The target is AdhR, from Lactobacillaceae (possibly one domain of the protein): MTIDGVAKKFNVTKDTLRYWERIGLLPPIQRNDSGYRDYTEHDMNWVFYIQALRNAGMSIEALIEFVTLYRQGNQTAAARKTLLVDQRQTLLDQ

The starting binder is a nanobody of 118 residues: QVQLQESGGGLVQAGGSLRLSCAASGYISDDYIMGWYRQAPGKEREFVAAIFSEGITNYADSVKGRFTISRDNAKNTVYLQMNSLKPEDTAVYYCAALGLSGSDKNYWGQGTQVTVSS

Backbone model:
């Protein structure tokens, strides 16, 4: 899916999507033969997840930490769950 | 292989309530996004609610305060409690499991009809 399609589908700006890629919240998005970004289903599931966590009030810093752990593989599954639990509790305490 | 089966749809009067269930067969890793989508006749499928790891939830604006998504991991089941139903909630409701890993598939149920009469 094109960046325009993803932006419309998830109600985010193209600049937000480029920003999330630049700071590592999204993995580098693959390019098609014409050099345009081509979002896969997994890329779009990540856009949805990041947007949902941001809407819940999760900080950019906490999100980057979570995504970094996720990319390291299943050995970080427990650490990732702890991070989400701690963030959920912090948000409920505000 | 994973199969999702919705149940609990039906006919209800405006202001009424329904509870949808989605039972998963097979293994779904706990980092999957579980959600509900709906499609009215002649319209595109739209997001309704999602539940993420550790109980974080997200709702479409049109259902906030009326619908509640929940999960029972022991039963491998996701629920959608729908209160204060309106005729505009009439649609086929689909359960979805959305994968975050590059090797993961997305899974969709067959849908359950919800009809809200005025």
């Amino acid at each position: 899916m094109t960046i325009d399609g993803v932006a419309k589908k998830f109600n985010v700006t193209k600049d937000t999507l480029r920003y999330w890629e630049r700071i590592g919240l999204l993995p580098p998005i693959q390019r098609n033969d014409s050099g345009y970004r081509d979002y896969t289903e997994h890329d779009m599931n990540w856009v949805f997840y990041i947007q949902a966590l941001r809407n819940a009030g999760m900080s950019i810093e906490a999100l980057i930490e979570f995504v970094t752990l996720y990319r390291q593989g299943n050995q970080t599954a427990a650490a990732r769950k702890t991070l989400l639990v701690d963030q959920r509790q912090t948000l409920l305490d505000q | 292989q994973v199969q999702l089966q919705e149940s609990g749809g039906g006919l209800v009067q405006a202001g009424g309530s329904l509870r949808l269930s989605c039972a998963a067969s097979g293994y779904i890793s706990d980092d999957y996004i579980m959600g509900w989508y709906r499609q009215a006749p002649g319209k595109e499928r739209e997001f309704v609610a999602a539940i993420f790891s550790e109980g974080i939830t997200n709702y479409a604006d049109s259902v906030k305060g009326r619908f509640t998504i929940s999960r029972d991991n022991a039963k491998n089941t996701v629920y959608l409690q729908m209160n204060s139903l309106k005729p505009e909630d009439t649609a086929v409701y689909y359960c979805a499991a959305l994968g975050l890993s590059g090797s993961d598939k997305n899974y969709w149920g067959q849908g359950t009809q919800v009809t809200v009469s005025s």

The site is almost entirely helical. One stretch of the target presents His42, Asn45, Trp46, Phe48, Tyr49, Ala52 and Leu53, and further along come Tyr70, Lys81, Leu84 and Val85. The nanobody's CDR3 hydrogen-bonds around Asn45, CDR2 covers the hydrophobic surface from Phe48 to Leu84, and CDR1 reaches Phe48, Tyr70 and Lys81. Numbering is sequential along each chain, with no antibody scheme.

None of these binders has been made or assayed, and all structures and binding effects are predictions. Each candidate is compared with the template, the best design up to that point.

## Position 30

Glutamate in place of Asp30, in CDR1, scores level with the template. The aspartate lies against the target's Lys81 and forms a salt bridge, whereas the longer glutamate finds no stable partner. The binder's Glu54 shifts from Val85 toward that lysine, which may compensate. The template keeps aspartate.

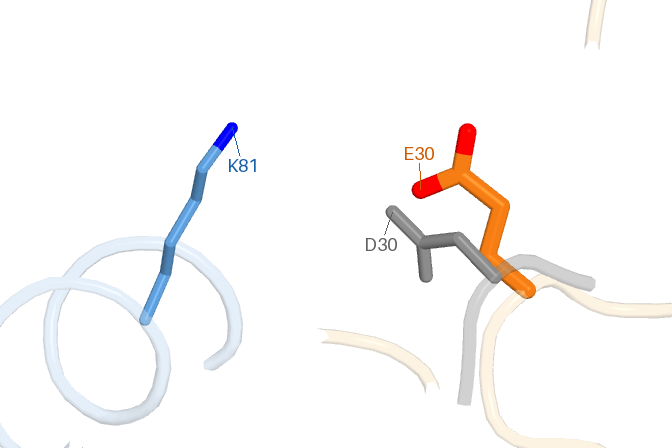
Glutamate in place of Asp30 near Lys81, with the old side chain gray, the new one orange and target residues blue. Only one of the repeated predictions is pictured each time, with dashes for its possible hydrogen bonds; a bond that most other predictions lack is treated as absent in the text.

## Position 33

Leucine in place of Ile33, also in CDR1, is disfavored by the calculation. Leucine keeps the contact with the target's Phe48 and adds Tyr49, but its neighbors rearrange. The binder's Phe52 leaves Phe48, and its Asp31 trades a hydrogen bond to Tyr70 for a salt bridge to Arg80. Isoleucine's branching close to the backbone may suit this spot better, and it stays.

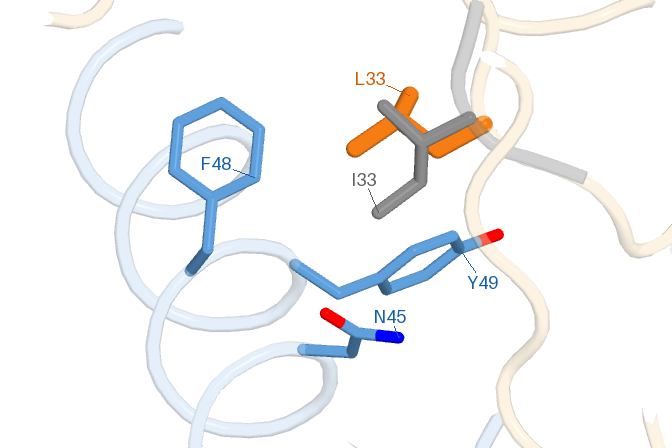
Leucine in place of Ile33, with the target's Asn45, Phe48 and Tyr49.

## Positions 53 and 58

Leucine in place of Ser53 with phenylalanine in place of Asn58, both in CDR2, leaves predicted affinity about unchanged. The serine only grazes the target's Leu84, while leucine rests on it and on Lys81. Phenylalanine extends the asparagine's contact with Ala52 to Phe48, Gln51 and Asn55. The extra contact brings no net gain, and the pair is dropped.

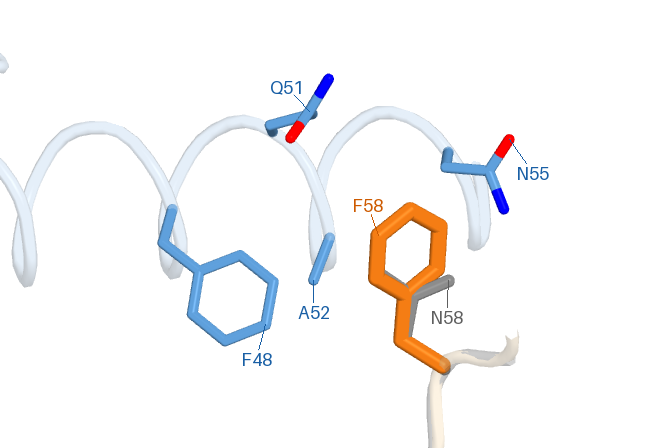
Phenylalanine in place of Asn58, with the target's Phe48, Gln51, Ala52 and Asn55.

## Position 104

With leucine in place of Asp104, in CDR3, the candidate scores about the same as the template. A backbone hydrogen bond to the target's His42 disappears, and leucine makes no lasting contact. A few interactions elsewhere lapse too, including the binder's Asp30 salt bridge. The bond to His42 seems dispensable, but the template is unchanged.

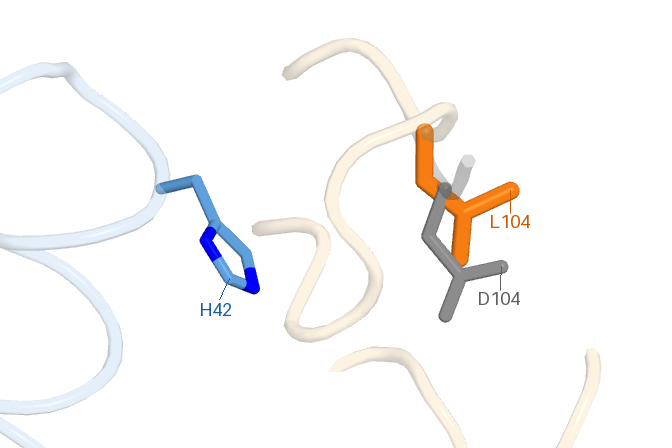
Leucine in place of Asp104, beside the target's His42.

## Position 56

Arginine in place of Ile56, in CDR2, is expected to give a much weaker binder. The isoleucine sits against the target's Leu53, and with arginine the calculation cannot place the nanobody reliably. There are therefore no new contacts to interpret, though a charged group is plausibly a poor match for this hydrophobic surface. Isoleucine remains.

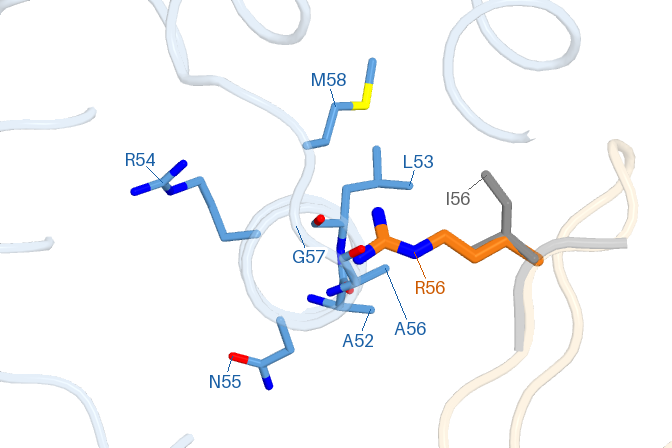
Arginine in place of Ile56, laid onto the earlier pose, with the target's Ala52 through Met58.

## Position 100

Phenylalanine in place of Leu100, in CDR3, scores below the template. Both side chains nestle against the target's Asn45, Trp46 and Tyr49, and both residues hydrogen-bond to Trp46 through the backbone. The contacts do not explain the difference, although a rigid ring may fit less comfortably. Leucine is retained.

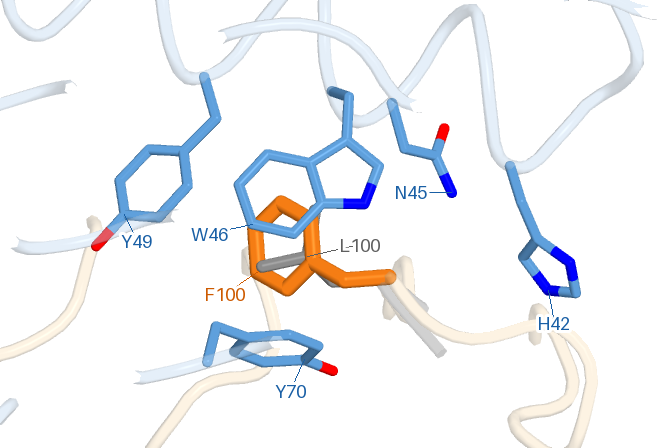
Phenylalanine in place of Leu100, among the target's His42, Asn45, Trp46, Tyr49 and Tyr70.

## Positions 30 and 53

Glutamate in place of Asp30 together with leucine in place of Ser53 is favored by the calculation. This time the glutamate holds the salt bridge to the target's Lys81, and the leucine meets Phe66, Lys81 and Leu84. The binder's Asp31 swaps its Tyr70 hydrogen bond for a salt bridge to Arg80.

Each replacement has appeared in a neutral candidate, so neither can take sole credit. Perhaps leucine steadies the lysine's aliphatic stem while glutamate meets its charged tip. Both enter the template.

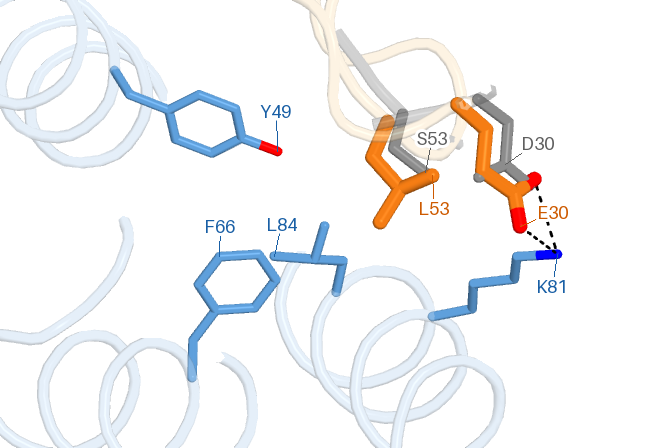
Leucine in place of Ser53 and glutamate in place of Asp30, with the target's Tyr49, Phe66, Lys81 and Leu84.

## Positions 30 and 52

Phenylalanine in place of Glu30 with tyrosine in place of Phe52 is expected to reduce affinity sharply. The ring at position 30 touches the target's Ala77, Arg80 and Lys81 but cannot form the salt bridge. In CDR2, tyrosine keeps Tyr49 and Ala52 but loses Phe48. Either the missing charge or the added hydroxyl could be responsible, and neither replacement is kept.

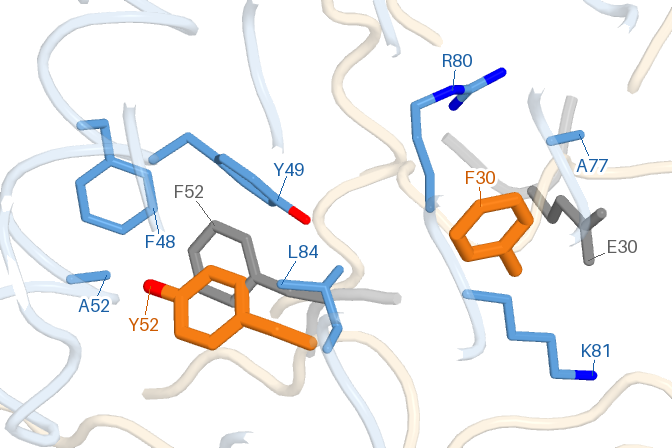
Tyrosine in place of Phe52 and phenylalanine in place of Glu30, with target residues including Phe48, Tyr49, Arg80 and Lys81.

## Position 102

Proline in place of Gly102, in CDR3, makes no appreciable difference to the calculation. Glycine brushes the target's His42, and proline presses against it more fully. The loop apparently tolerates a constrained backbone here without profiting from it, so glycine stays.

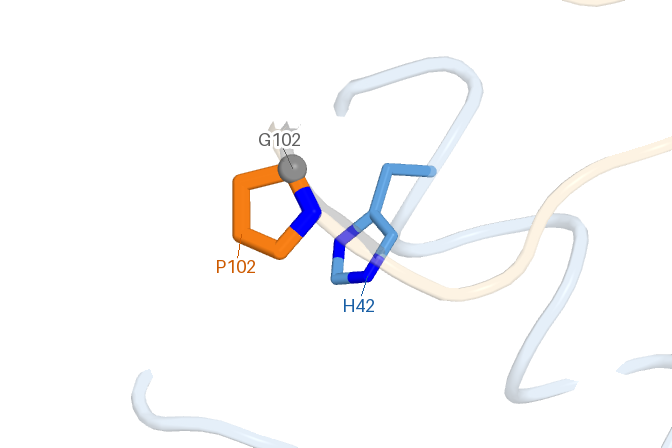
Proline in place of Gly102, next to the target's His42.

## Positions 33 and 58

Asparagine in place of Ile33 with leucine in place of Asn58 scores far below the template. Isoleucine now fits against the target's Asn45, Phe48 and Tyr49, whereas asparagine only skims Asn45 and Tyr49. Leucine at 58 firms up light contacts with Phe48 and Ala52. A polar group among aromatic rings is the likelier problem, though the pairing prevents a firm assignment. Both are discarded.

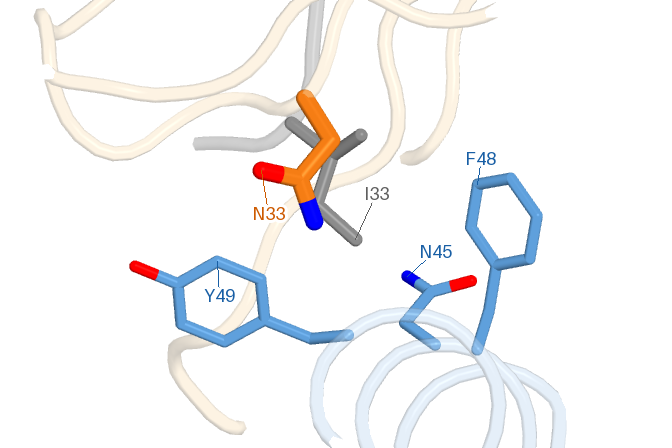
Asparagine in place of Ile33, with the target's Asn45, Phe48 and Tyr49.

## Positions 55 and 99

Asparagine in place of Gly55 with leucine in place of Gly99 is strongly disfavored, and the nanobody adopts a different pose. In CDR2, asparagine turns a glancing contact with the target's Arg88 into a hydrogen bond. In CDR3, position 99 loses its backbone hydrogen bond to Asn45 and merely grazes Tyr49. The original pose may lack room for a side chain at one or both positions, and the glycines remain.

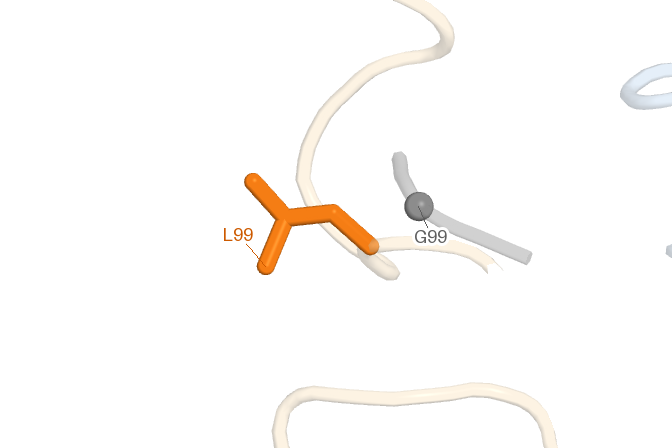
Leucine in place of Gly99, with the old binder laid onto the new pose and no target residue near enough to draw.

## Position 56 again

Phenylalanine in place of Ile56 is expected to enhance affinity. Isoleucine bridges the target's Leu53 and Leu84, and the ring keeps both while reaching Ala56, Gln87 and Arg88. Taken with the arginine result, this suggests a roomy hydrophobic patch that welcomes bulk without charge. Phenylalanine joins the template.

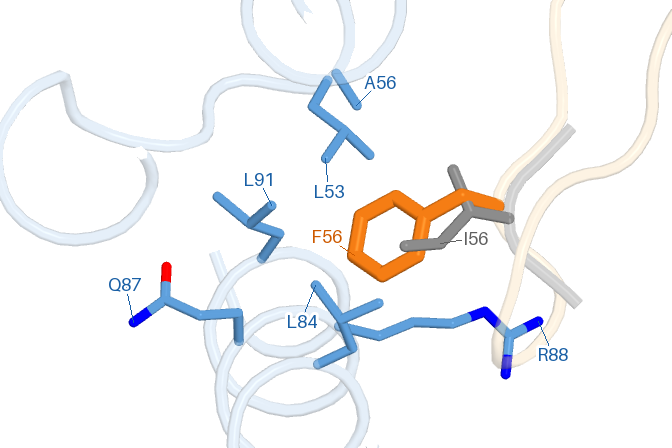
Phenylalanine in place of Ile56, with the target's Leu53, Ala56, Leu84, Gln87, Arg88 and Leu91.

## Position 102 again

Tyrosine in place of Gly102 scores on a par with the template. Despite its size, tyrosine makes only the same faint contact with the target's His42. Together with the proline result, this suggests a permissive position at the rim of the interface. Glycine is retained.

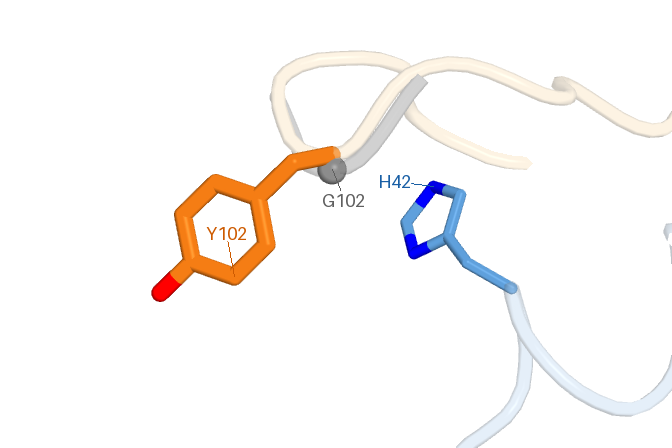
Tyrosine in place of Gly102, near the target's His42.

## Positions 52 and 106

Isoleucine in place of Phe52 with lysine in place of Asn106 is expected to make a far weaker binder. Isoleucine keeps the target's Tyr49 and gains Leu53, but gives up Phe48 and Ala52. In CDR3, the asparagine's hydrogen bonds to Glu41 and Asn45 vanish, and lysine finds no stable partner despite the nearby acid. Either loss could be costly, and the template stands.

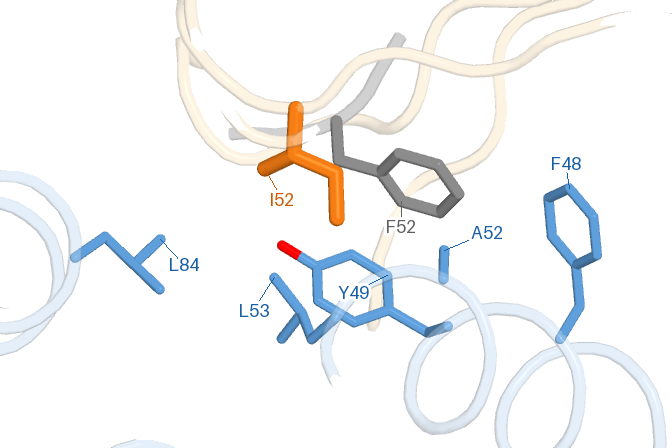
Isoleucine in place of Phe52, with the target's Phe48, Tyr49, Ala52, Leu53 and Leu84.

## Position 50

Leucine in place of Ala50, in CDR2, scores well below the template. Both residues contact the target's Phe48, but with leucine the binder's Phe52 loses that ring and its Ile33 loses Asn45. The larger side chain probably crowds a cluster that already fits closely. Alanine stays.

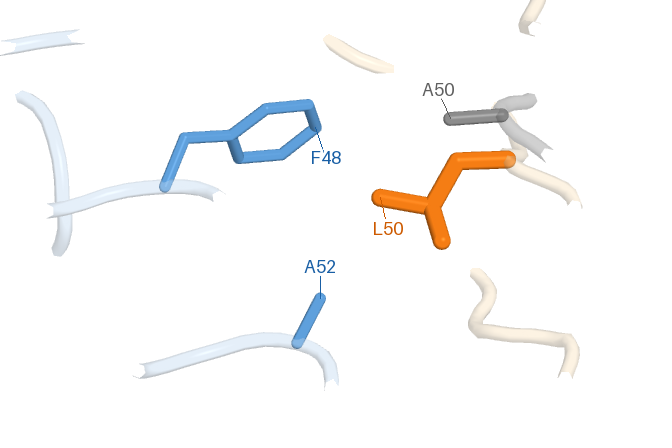
Leucine in place of Ala50, with the target's Phe48 and Ala52.

## Position 106

Glycine in place of Asn106 is heavily disfavored by the calculation. The hydrogen bonds to the target's Glu41 and Asn45 give way to a faint touch on Asn45. Because this replacement comes alone, it points to the amide as an important anchor, whose loss may also have hurt the lysine candidate. Asparagine is kept.

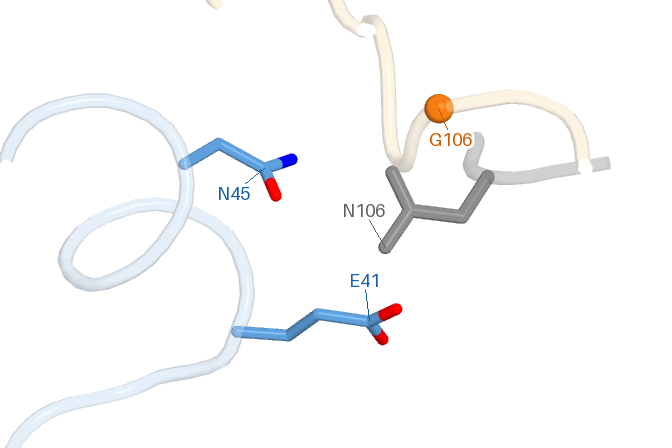
Glycine in place of Asn106, with the target's Glu41 and Asn45.

## Position 54

Glycine in place of Glu54, in CDR2, is expected to give a much stronger binder. The glutamate lies against the target's Lys81, Leu84 and Val85, while glycine only skims Leu84, Val85 and Arg88. Its neighbors gain, however: the binder's Leu53 adds contacts with Phe66 and Arg80, and its Gly55 forms a backbone hydrogen bond to Arg88.

Removing a carboxylate from a partly hydrophobic surface, and freeing the backbone, probably lets the loop settle closer. This candidate becomes the template.

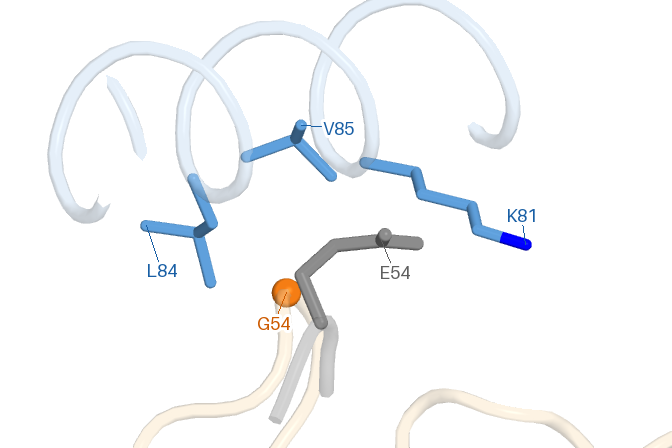
Glycine in place of Glu54, with the target's Lys81, Leu84 and Val85.

## Position 53

Serine in place of the binder's Leu53 leaves predicted affinity essentially unchanged. Leucine lies against the target's Phe66, Arg80, Lys81 and Leu84, while serine makes only light contact with Tyr49, Lys81 and Leu84. The contacts do not explain this tolerance, but leucine is evidently not essential in this background. The template keeps it.

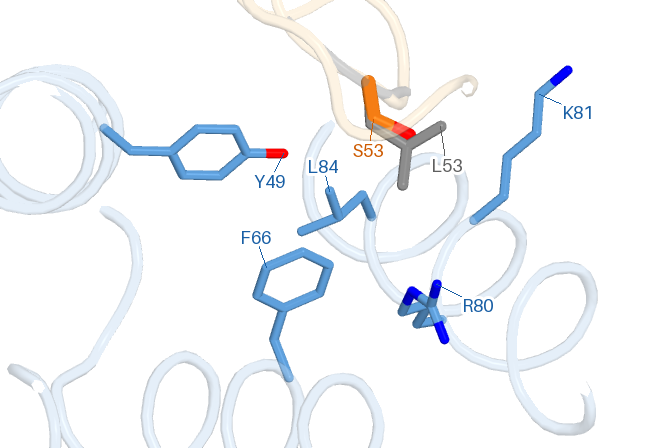
Serine in place of the binder's Leu53, with the target's Tyr49, Phe66, Arg80, Lys81 and Leu84.

## What the target wants

The best design overall carries Glu30, Leu53, Gly54 and Phe56, and scores far above the start with a confidently predicted interface: QVQLQESGGGLVQAGGSLRLSCAASGYISEDYIMGWYRQAPGKEREFVAAIFLGGFTNYADSVKGRFTISRDNAKNTVYLQMNSLKPEDTAVYYCAALGLSGSDKNYWGQGTQVTVSS

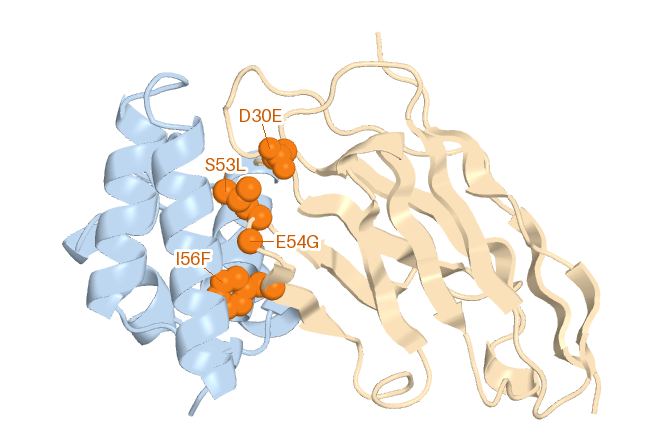
The final complex, with the target pale blue, the binder pale orange and side chains that differ from the start as orange spheres.

The predictions favor a CDR2 that lies close against the target's hydrophobic surface. Binder position 56 does best with an aromatic ring, which in the final model spans the target's Leu53, Ala56, Met58, Leu84, Gln87, Arg88 and Leu91. Glycine at 54 appears to help the loop approach, with Gly55 bonding to Arg88.

Around the target's Phe48 and Tyr49, fit seems to matter more than size. The calculation prefers the binder's Ile33, small Ala50 and Leu100, and probably Phe52, which was only replaced in pairs. At the polar end, it favors Asn106 bonded to the target's Glu41 and Asn45, with the backbone of Gly99 also engaging Asn45. An acid at binder position 30 complements Lys81, while positions 102 and 104, and 53 in the final background, tolerate the changes tried.

The predictions argue against arginine at 56, extra bulk at 50 or 100 and removal of the amide at 106. Less certainly, they discourage a polar residue at 33 and side chains at 55 and 99. Added contact alone is a poor guide to predicted affinity, since the largest expected gain comes from removing a side chain.